# Designing a minibinder against restriction endonuclease subunit S

A binder at this site has to cover a long, largely helical surface of leucines, valines and aromatic rings while accommodating the lysines scattered among them. Lysine makes two demands: its hydrocarbon stem can be buried, but its charged tip needs water or a polar partner. The target was restriction endonuclease subunit S from Listeria newyorkensis, possibly a single domain of it.

Target sequence: MKKGRIVPRNSILVTCIAGSKNVIGNAAIADREVAFNQQINAIVPDVNTYFLYVHILVSKKKIQDKSTGGMKGLVSKSTFQNIKFMYPPKDLQNKFGEYFIEITKQKQLLKQSLTELENNFNSLMQRAFNGELFKGE

Starting binder, 67 residues: HGIKETPAYKDFDRRRRGLRRKLRRLAEKTMPLMLVVIDEYAELQGLTREQIIEKLEITWEGLFESY

Predicted starting complex, target first:
């Protein structure tokens, strides 16, 4: 008796069993076809992955509040399936996805700029102050 | 010691703080995007935000592959 626990790229993987309740509701988007285990509930989005992903992120506390198991976290499949969320028409989901992609691109460019700024400054300081800084030790 | 008082460091730090502020502002925009979608749909339907939220709430049933 085989159960396929494989989902395609762009599926959303949500942690539903963990050693800590704080991990319950953590979510990631699969960047390829992936296998998952019983600690994960996977959602194969019908329309827009980015809409559902962000919706899950803002719903993390709602998911955690359904957790059982005392100090460790457990949200059963049937409990997870009964959590309510917004499901707007496809066109609105896609519009959200466009906004999210644009914001994410801008964040990536800013992170790259920050990394380059730090690397360039560190390189400059290392060359400019190399001997004199180490003489002060 | 003293490096933080140089003009080069002060310029670097100013630019770093500026980029970090822009990043934080972009991160803060992600959560309100749900409201943008909801409000846009509410306007098209002639309904309030609250009415749209109630209309659009469904369960996850049938939407995932956790079996």
């Amino acid at each position: 008796m085989k159960k396929g626990r494989i989902v395609p790229r762009n599926s959303i993987l949500v942690t539903c069993i963990a050693g800590s309740k704080n991990v319950i509701g953590n979510a990631a988007i699969a960047d390829r076809e992936v296998a998952f285990n019983q600690q994960i509930n996977a959602i194969v989005p019908d329309v827009n992955t980015y809409f559902l992903y962000v919706h899950i992120l803002v719903s993390k506390k709602k998911i955690q509040d359904k957790s059982t198991g005392g100090m460790k976290g457990l949200v059963s499949k049937s409990t997870f399936q009964n959590i309510k969320f917004m499901y707007p028409p496809k066109d609105l989901q896609n519009k959200f996805g466009e906004y999210f992609i644009e914001i994410t691109k801008q964040k990536q460019l800013l992170k790259q700029s920050l990394t380059e700024l730090e690397n360039n400054f560190n390189s400059l300081m290392q060359r400019a102050f190399n001997g004199e800084l180490f003489k002060g030790e | 010691h003293g490096i933080k008082e140089t003009p080069a460091y002060k310029d670097f730090d100013r630019r770093r703080r500026g980029l970090r502020r822009k990043l934080r502002r972009l991160a803060e925009k992600t959560m309100p995007l749900m409201l943008v979608v909801i409000d846009e749909y509410a306007e098209l339907q002639g309904l309030t935000r609250e009415q749209i939220i109630e209309k659009l709430e469904i369960t996850w049933e049938g939407l995932f592959e956790s079996y």

All structures and binding outcomes here were computed by a structure prediction model, and none was measured in an experiment.

In the starting model, the binder's long first helix lay along the target. Binder Phe12 and Leu19 gathered around target Leu117, while binder Leu33, Met34 and Val37 surrounded target Phe96. Near the binder's other end, Trp60 occupied a hydrophobic patch that included target Leu52 and Phe85. A script chose the mutations, and each trial was compared with the reference, meaning the best design up to that point.

## Trial 1: W60F/E65I

W60F/E65I left predicted affinity about the same, and the starting design remained the reference. In the binder's loop, Trp60 had touched target Ile43, Leu52, Ile56, Gln81, Ile83 and Phe85. The smaller Phe60 retained Leu52, Phe85 and a backbone hydrogen bond to Gln81. In the binder's third helix, Ile65 only grazed target Val44, which Glu65 had contacted. The pair shed packing at no evident cost, suggesting that the full indole was dispensable.

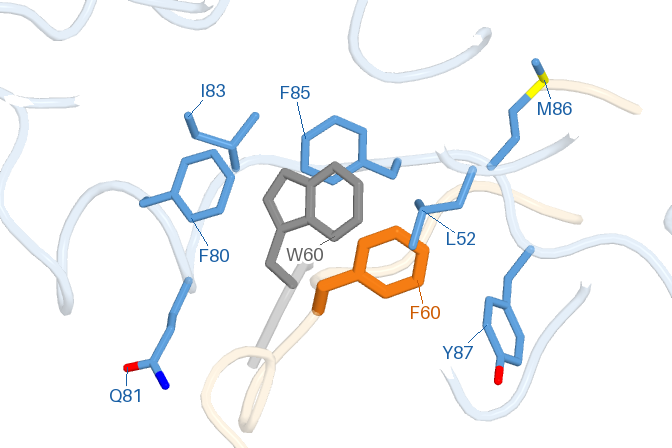
W60F beside target Leu52, Gln81 and Phe85, with the old side chain gray, the new one orange and target residues blue. Only one of the repeated predictions is pictured each time, with dashes for its possible hydrogen bonds; some don't hold up in repeat predictions, and the text doesn't count them.

## Trial 2: L63F/S66H

The calculation was essentially indifferent to L63F/S66H, which was not kept. Both third-helix positions had made only glancing contacts. Phe63 now reached target Val47 and Tyr87, and His66 rested against target Lys77. These gains may have been offset, since binder Trp60 lost target Ile43 and binder Phe64 lost Lys77.

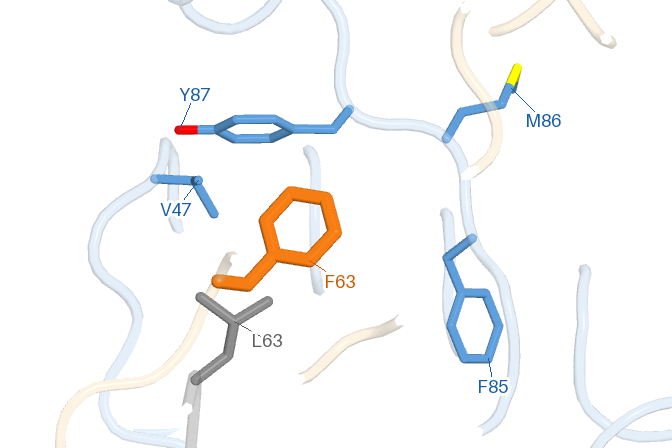
L63F with target Val47, Phe85, Met86 and Tyr87.

## Trial 3: I3M/R16L

Predicted affinity fell sharply with I3M/R16L. Ile3, in the binder's opening loop, had touched target Met125, and first-helix Arg16 had lain against target Leu114. The variant could not be placed reliably. Leucine might seem a natural partner for Leu114, so the old contacts do not explain the loss.

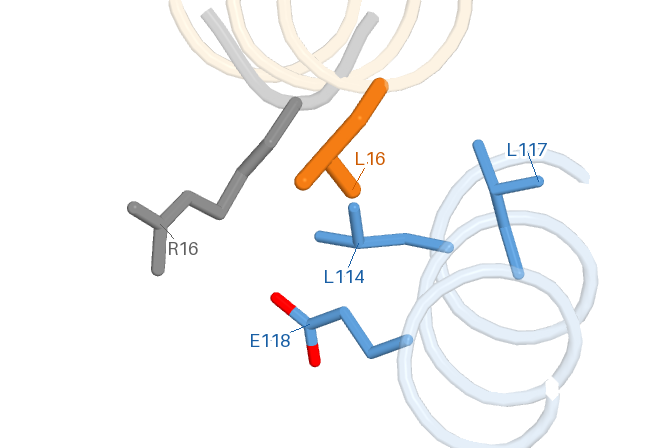
R16L with target Leu114, Leu117 and Glu118.

## Trial 4: L23Y/L56F

Predicted affinity rose sharply with L23Y/L56F, which became the reference. First-helix Tyr23 touched the same target residues as Leu23 had: Lys107, Leu110 and Lys111. In the second helix, Leu56 had contacted target Pro88 and formed a backbone hydrogen bond with Tyr87. Phe56 instead lay across target Lys84, Phe85 and Met86, with a backbone hydrogen bond to target Lys62.

The pose shifted as well. Binder Val37 gained target Phe51 and Pro88, while binder Glu40 lost its salt bridge to target Lys95. A broad ring plausibly suited the patch around Phe85, but neither mutation was tested alone.

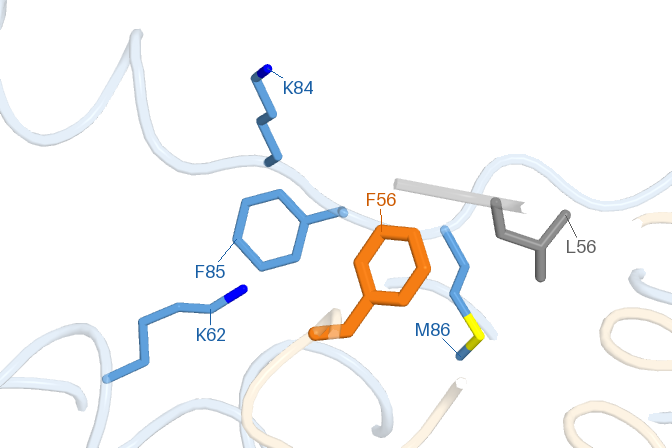
L56F with target Lys62, Lys84, Phe85 and Met86, the old binder overlaid on the new pose.

## Trial 5: I3L/Y67W

I3L/Y67W was about level with the reference by the score and was set aside. At one end of the binder, Leu3 kept target Met125 but lost Phe121. At the other, Trp67 added target Ile103 to the Lys107 contact made by tyrosine. Either the changes balanced or these terminal contacts mattered little.

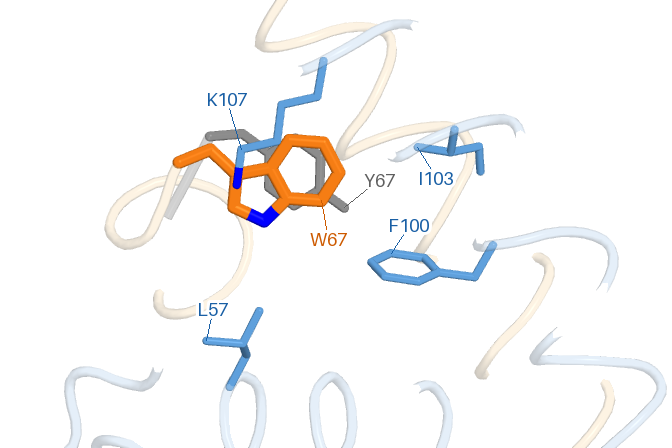
Y67W with target Leu57, Phe100, Ile103 and Lys107.

## Trial 6: R15Q/T59S

With R15Q/T59S, predicted affinity hardly moved, and the reference stood. First-helix Gln15 touched target Leu117 as arginine had, suggesting that this contact needed no positive charge. In the loop, Ser59 lost threonine's contact with target Lys61 but preserved the hydrogen bond to target Val58, which ran between backbones and needed no particular side chain.

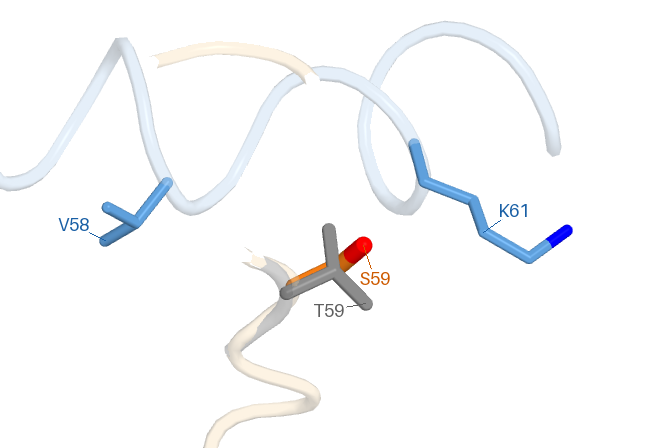
T59S with target Val58 and Lys61.

## Trial 7: L33N/E40L

L33N/E40L was strongly disfavored by the calculation, which found no dependable binding arrangement. In the first helix, Leu33 had sat against target Phe96 and Tyr99, and Glu40 against target Leu92. Asparagine would bring a polar amide to an aromatic surface poorly equipped to replace its hydrogen bonds with water. That is a plausible cost, although replacing Glu40 could also have been responsible.

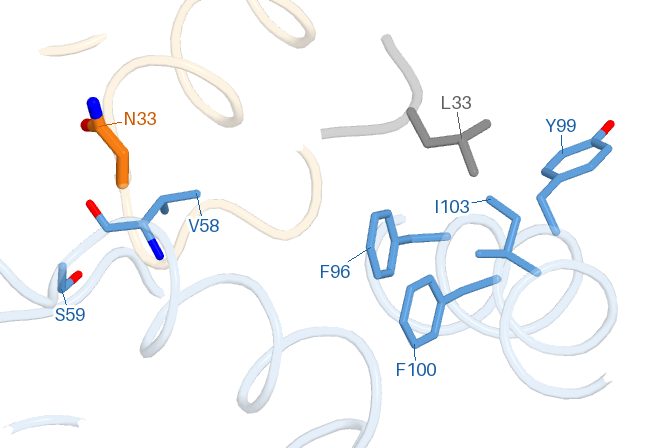
L33N with target Phe96, Tyr99 and Phe100, the variant overlaid on the earlier design's pose.

## Trial 8: Y23V/E40L

Y23V/E40L gave a far lower predicted affinity, again without a trustworthy pose. Valine may have been too short to cover target Lys107, Leu110 and Lys111 as Tyr23 had. However, this trial and the previous one shared E40L, which casts suspicion on that mutation without isolating it.

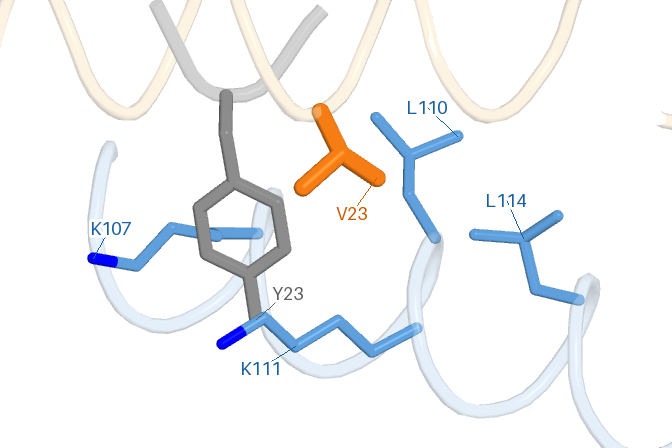
Y23V with target Lys107, Leu110, Lys111 and Leu114.

## Trial 9: Y23L/E65F

Y23L/E65F was inferior by the score. Restoring Leu23 preserved the contacts with target Lys107, Leu110 and Lys111. Binder Glu65, which in the reference pose formed a salt bridge with target Lys60, became a phenylalanine that only brushed target Ala42. Binder Val37 also lost target Pro88, and binder Ser66 lost target Leu57. The missing charge pair is a reasonable explanation, though Leu23 may have contributed. In trial 1, where replacing Glu65 was tolerated, there had been no such bridge to lose.

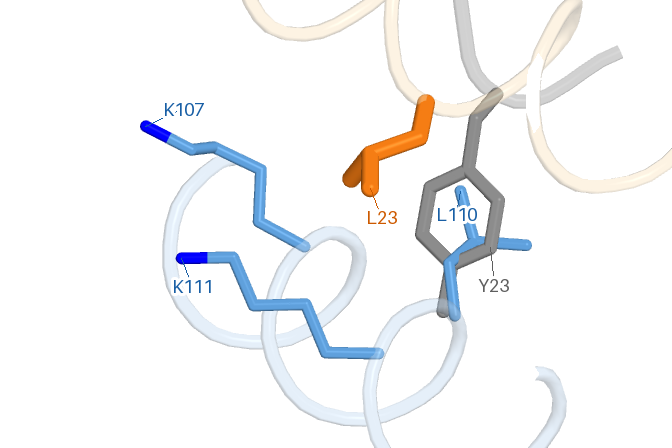
Y23L with target Lys107, Leu110 and Lys111, the old binder overlaid on the new pose.

## Trial 10: Y23I/S66Q

Predicted affinity increased with Y23I/S66Q, and both mutations joined Phe56 in the reference. Ile23 kept target Leu110 and Lys111 but gave up Lys107, which binder Ala27 now touched. Gln66 stayed against target Leu57 without the backbone hydrogen bond that Ser66 had made to Lys107. Binder Leu63 gained target Val58, while binder Leu26 and Tyr67 lost Leu110 and Lys107, respectively. The helices may have fitted together better, but these mixed changes do not single out either mutation.

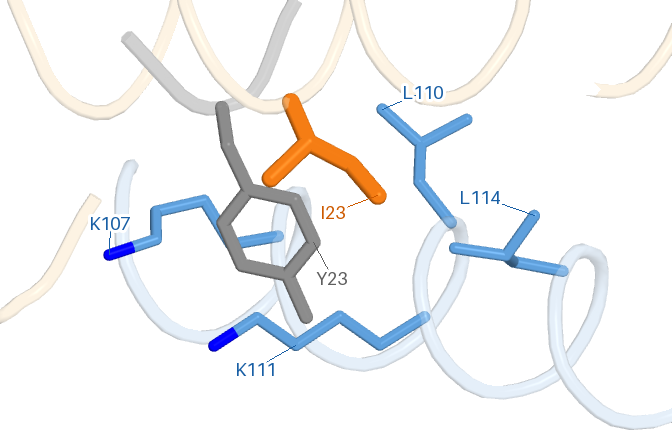
Y23I with target Lys107, Leu110, Lys111 and Leu114.

## Trial 11: Y41Q/E57I

Y41Q/E57I brought a large decrease in predicted affinity. First-helix Tyr41 had covered target Met86, Tyr87 and Pro88, whereas Gln41 touched Leu92 in a shifted pose. Loop residue Glu57 had lain against target Lys62, near the like charge of Asp65, and Ile57 moved to target Lys84 and Met86. Binder Val37 lost target Phe51. Any relief of charge repulsion was apparently outweighed, perhaps by the loss of the aromatic cover on the target loop.

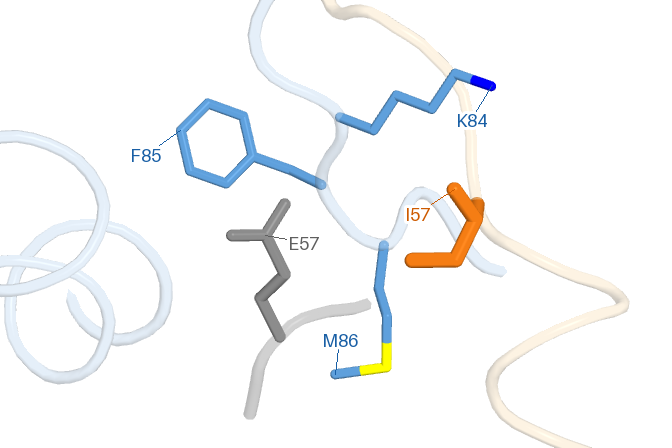
E57I with target Lys84, Phe85 and Met86, the old binder overlaid on the new pose.

## Trial 12: R15E/I58F

The calculation disfavored R15E/I58F. Glu15 still touched target Leu117 despite the charge reversal. In the loop, Phe58 added target His55 to isoleucine's contacts with Val58 and Met86. However, binder Ile38 lost Met86 and binder Leu63 lost Val58, so the larger ring may have crowded its neighbors. A cost from the new negative charge could not be excluded.

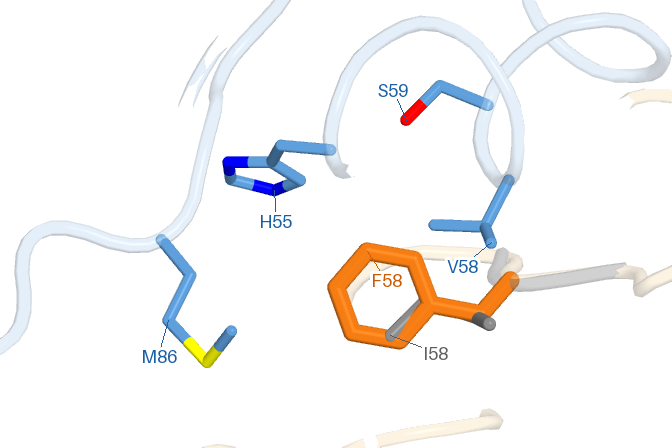
I58F with target His55, Val58, Ser59 and Met86.

## Trial 13: L19M/R20K

L19M/R20K made no appreciable difference to predicted affinity and was not carried forward. In the first helix, Met19 matched leucine's contacts with target Ser113, Leu114 and Leu117, as a flexible hydrophobe of similar size might. Lys20 kept target Leu114 but lost arginine's salt bridge to target Glu118, suggesting that this bridge was not essential.

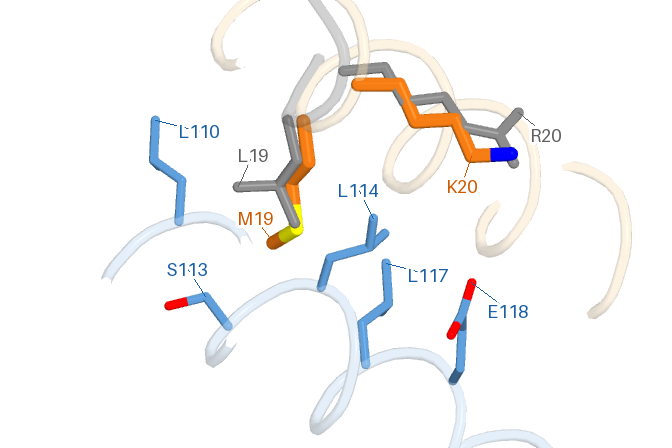
L19M/R20K with target Ser113, Leu114, Leu117 and Glu118.

## Trial 14: F12G/Q66I

By the score, F12G/Q66I was far inferior. First-helix Phe12 had spanned target Leu117, Glu118 and Phe121, while glycine scarcely reached Leu117. The pose shifted, and binder residue 66 moved from target Leu57 to Gln81. Glycine removes hydrophobic surface and tends to destabilize helices, making it a likely contributor, although Q66I was not tested separately.

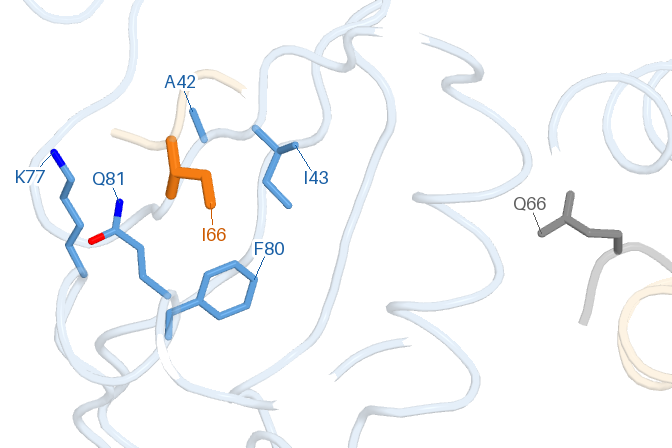
Q66I with target Ile43, Lys77, Phe80 and Gln81, the old binder overlaid on the new pose.

## Trial 15: M34Q/F56Y

Predicted affinity was lower with M34Q/F56Y. First-helix Met34 had nestled among target Phe51, Val54, His55 and Phe96, and the similarly sized but polar glutamine retained only Phe96. Tyr56 kept phenylalanine's packing against target Lys84, Phe85 and Met86 but lost the backbone hydrogen bond to Lys62. Poorer filling of the hydrophobic pocket, the missing bond, or both could account for the decline.

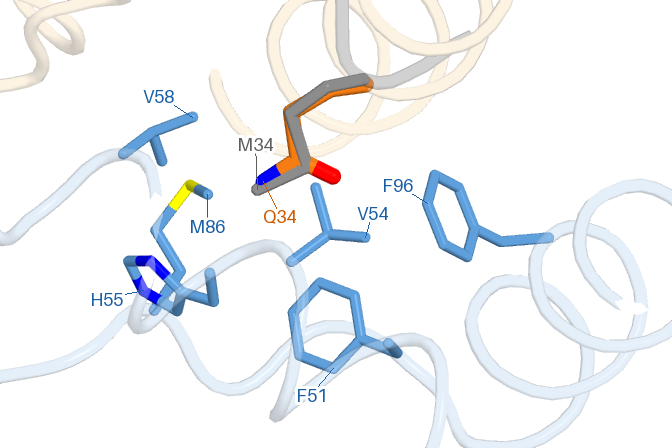
M34Q with target Phe51, Val54, His55 and Phe96.

## Trial 16: F12L/Q66F

With F12L/Q66F, predicted affinity fell. Leu12 kept target Leu117 and Phe121 and exchanged Glu118 for Asn120 and Leu124. Phe66 extended beyond glutamine's contact with target Leu57 to Tyr53, Phe100 and Lys107, and made a backbone hydrogen bond to Lys107. Binder Arg16 lost target Leu114 and binder Ala27 lost Lys107, but with so much gained, the contacts do not readily explain the result.

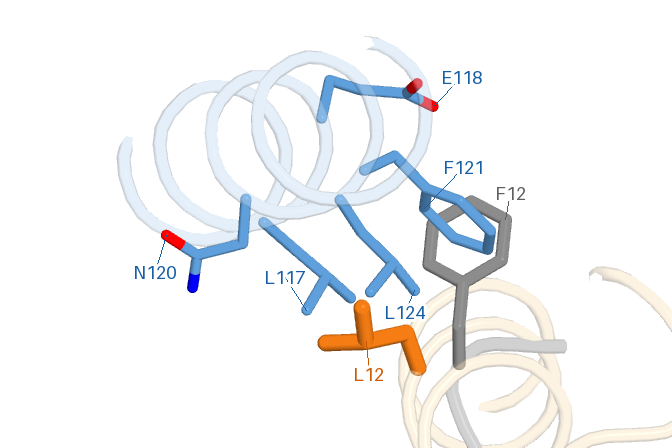
F12L with target Leu117, Glu118, Asn120, Phe121 and Leu124.

## The final design: L23I/L56F/S66Q

The best design came from trial 10 and differed from the start by L23I/L56F/S66Q. Its predicted affinity was far higher than the starting binder's, and its interface was modelled with confidence.

Final sequence: HGIKETPAYKDFDRRRRGLRRKIRRLAEKTMPLMLVVIDEYAELQGLTREQIIEKFEITWEGLFEQY

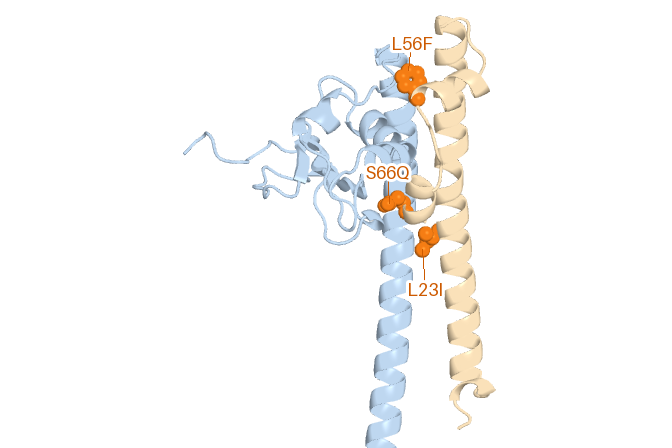
The whole final complex, with the target pale blue, the binder pale orange and the L23I/L56F/S66Q side chains as orange spheres.

## What this target wants from a binder

The predictions favored a long hydrophobic helix face, although paired mutations leave each positional preference an inference. At one end, this meant an aromatic ring at binder position 12 against target Leu117 and Phe121, with leucine or methionine at 19. Isoleucine at binder position 23, against target Leu110 and Lys111, belonged to the best combination. Farther along, nonpolar binder Leu33, Met34 and Val37 covered the aromatic cluster around target Phe96.

The favored pose also held the target loop from Lys84 to Pro88 with the rings of binder Tyr41 and Phe56, supported by the aliphatic Ile58. Polar contacts completed it: a backbone hydrogen bond from binder position 59 to target Val58, and a salt bridge from binder Glu65 to target Lys60. Binder Gln66 lay against target Leu57.

The predictions argued against combinations that put polar residues at binder positions 33 or 34, removed the rings at 12 or 41, or placed hydrophobes at 40, 57 or 66. The same held, in this pose, for pairs that enlarged Ile58 or replaced Glu65. Conservative changes at binder positions 19, 20, 59 and 67 were tolerated, but extra contacts from larger side chains were no guarantee of higher predicted affinity.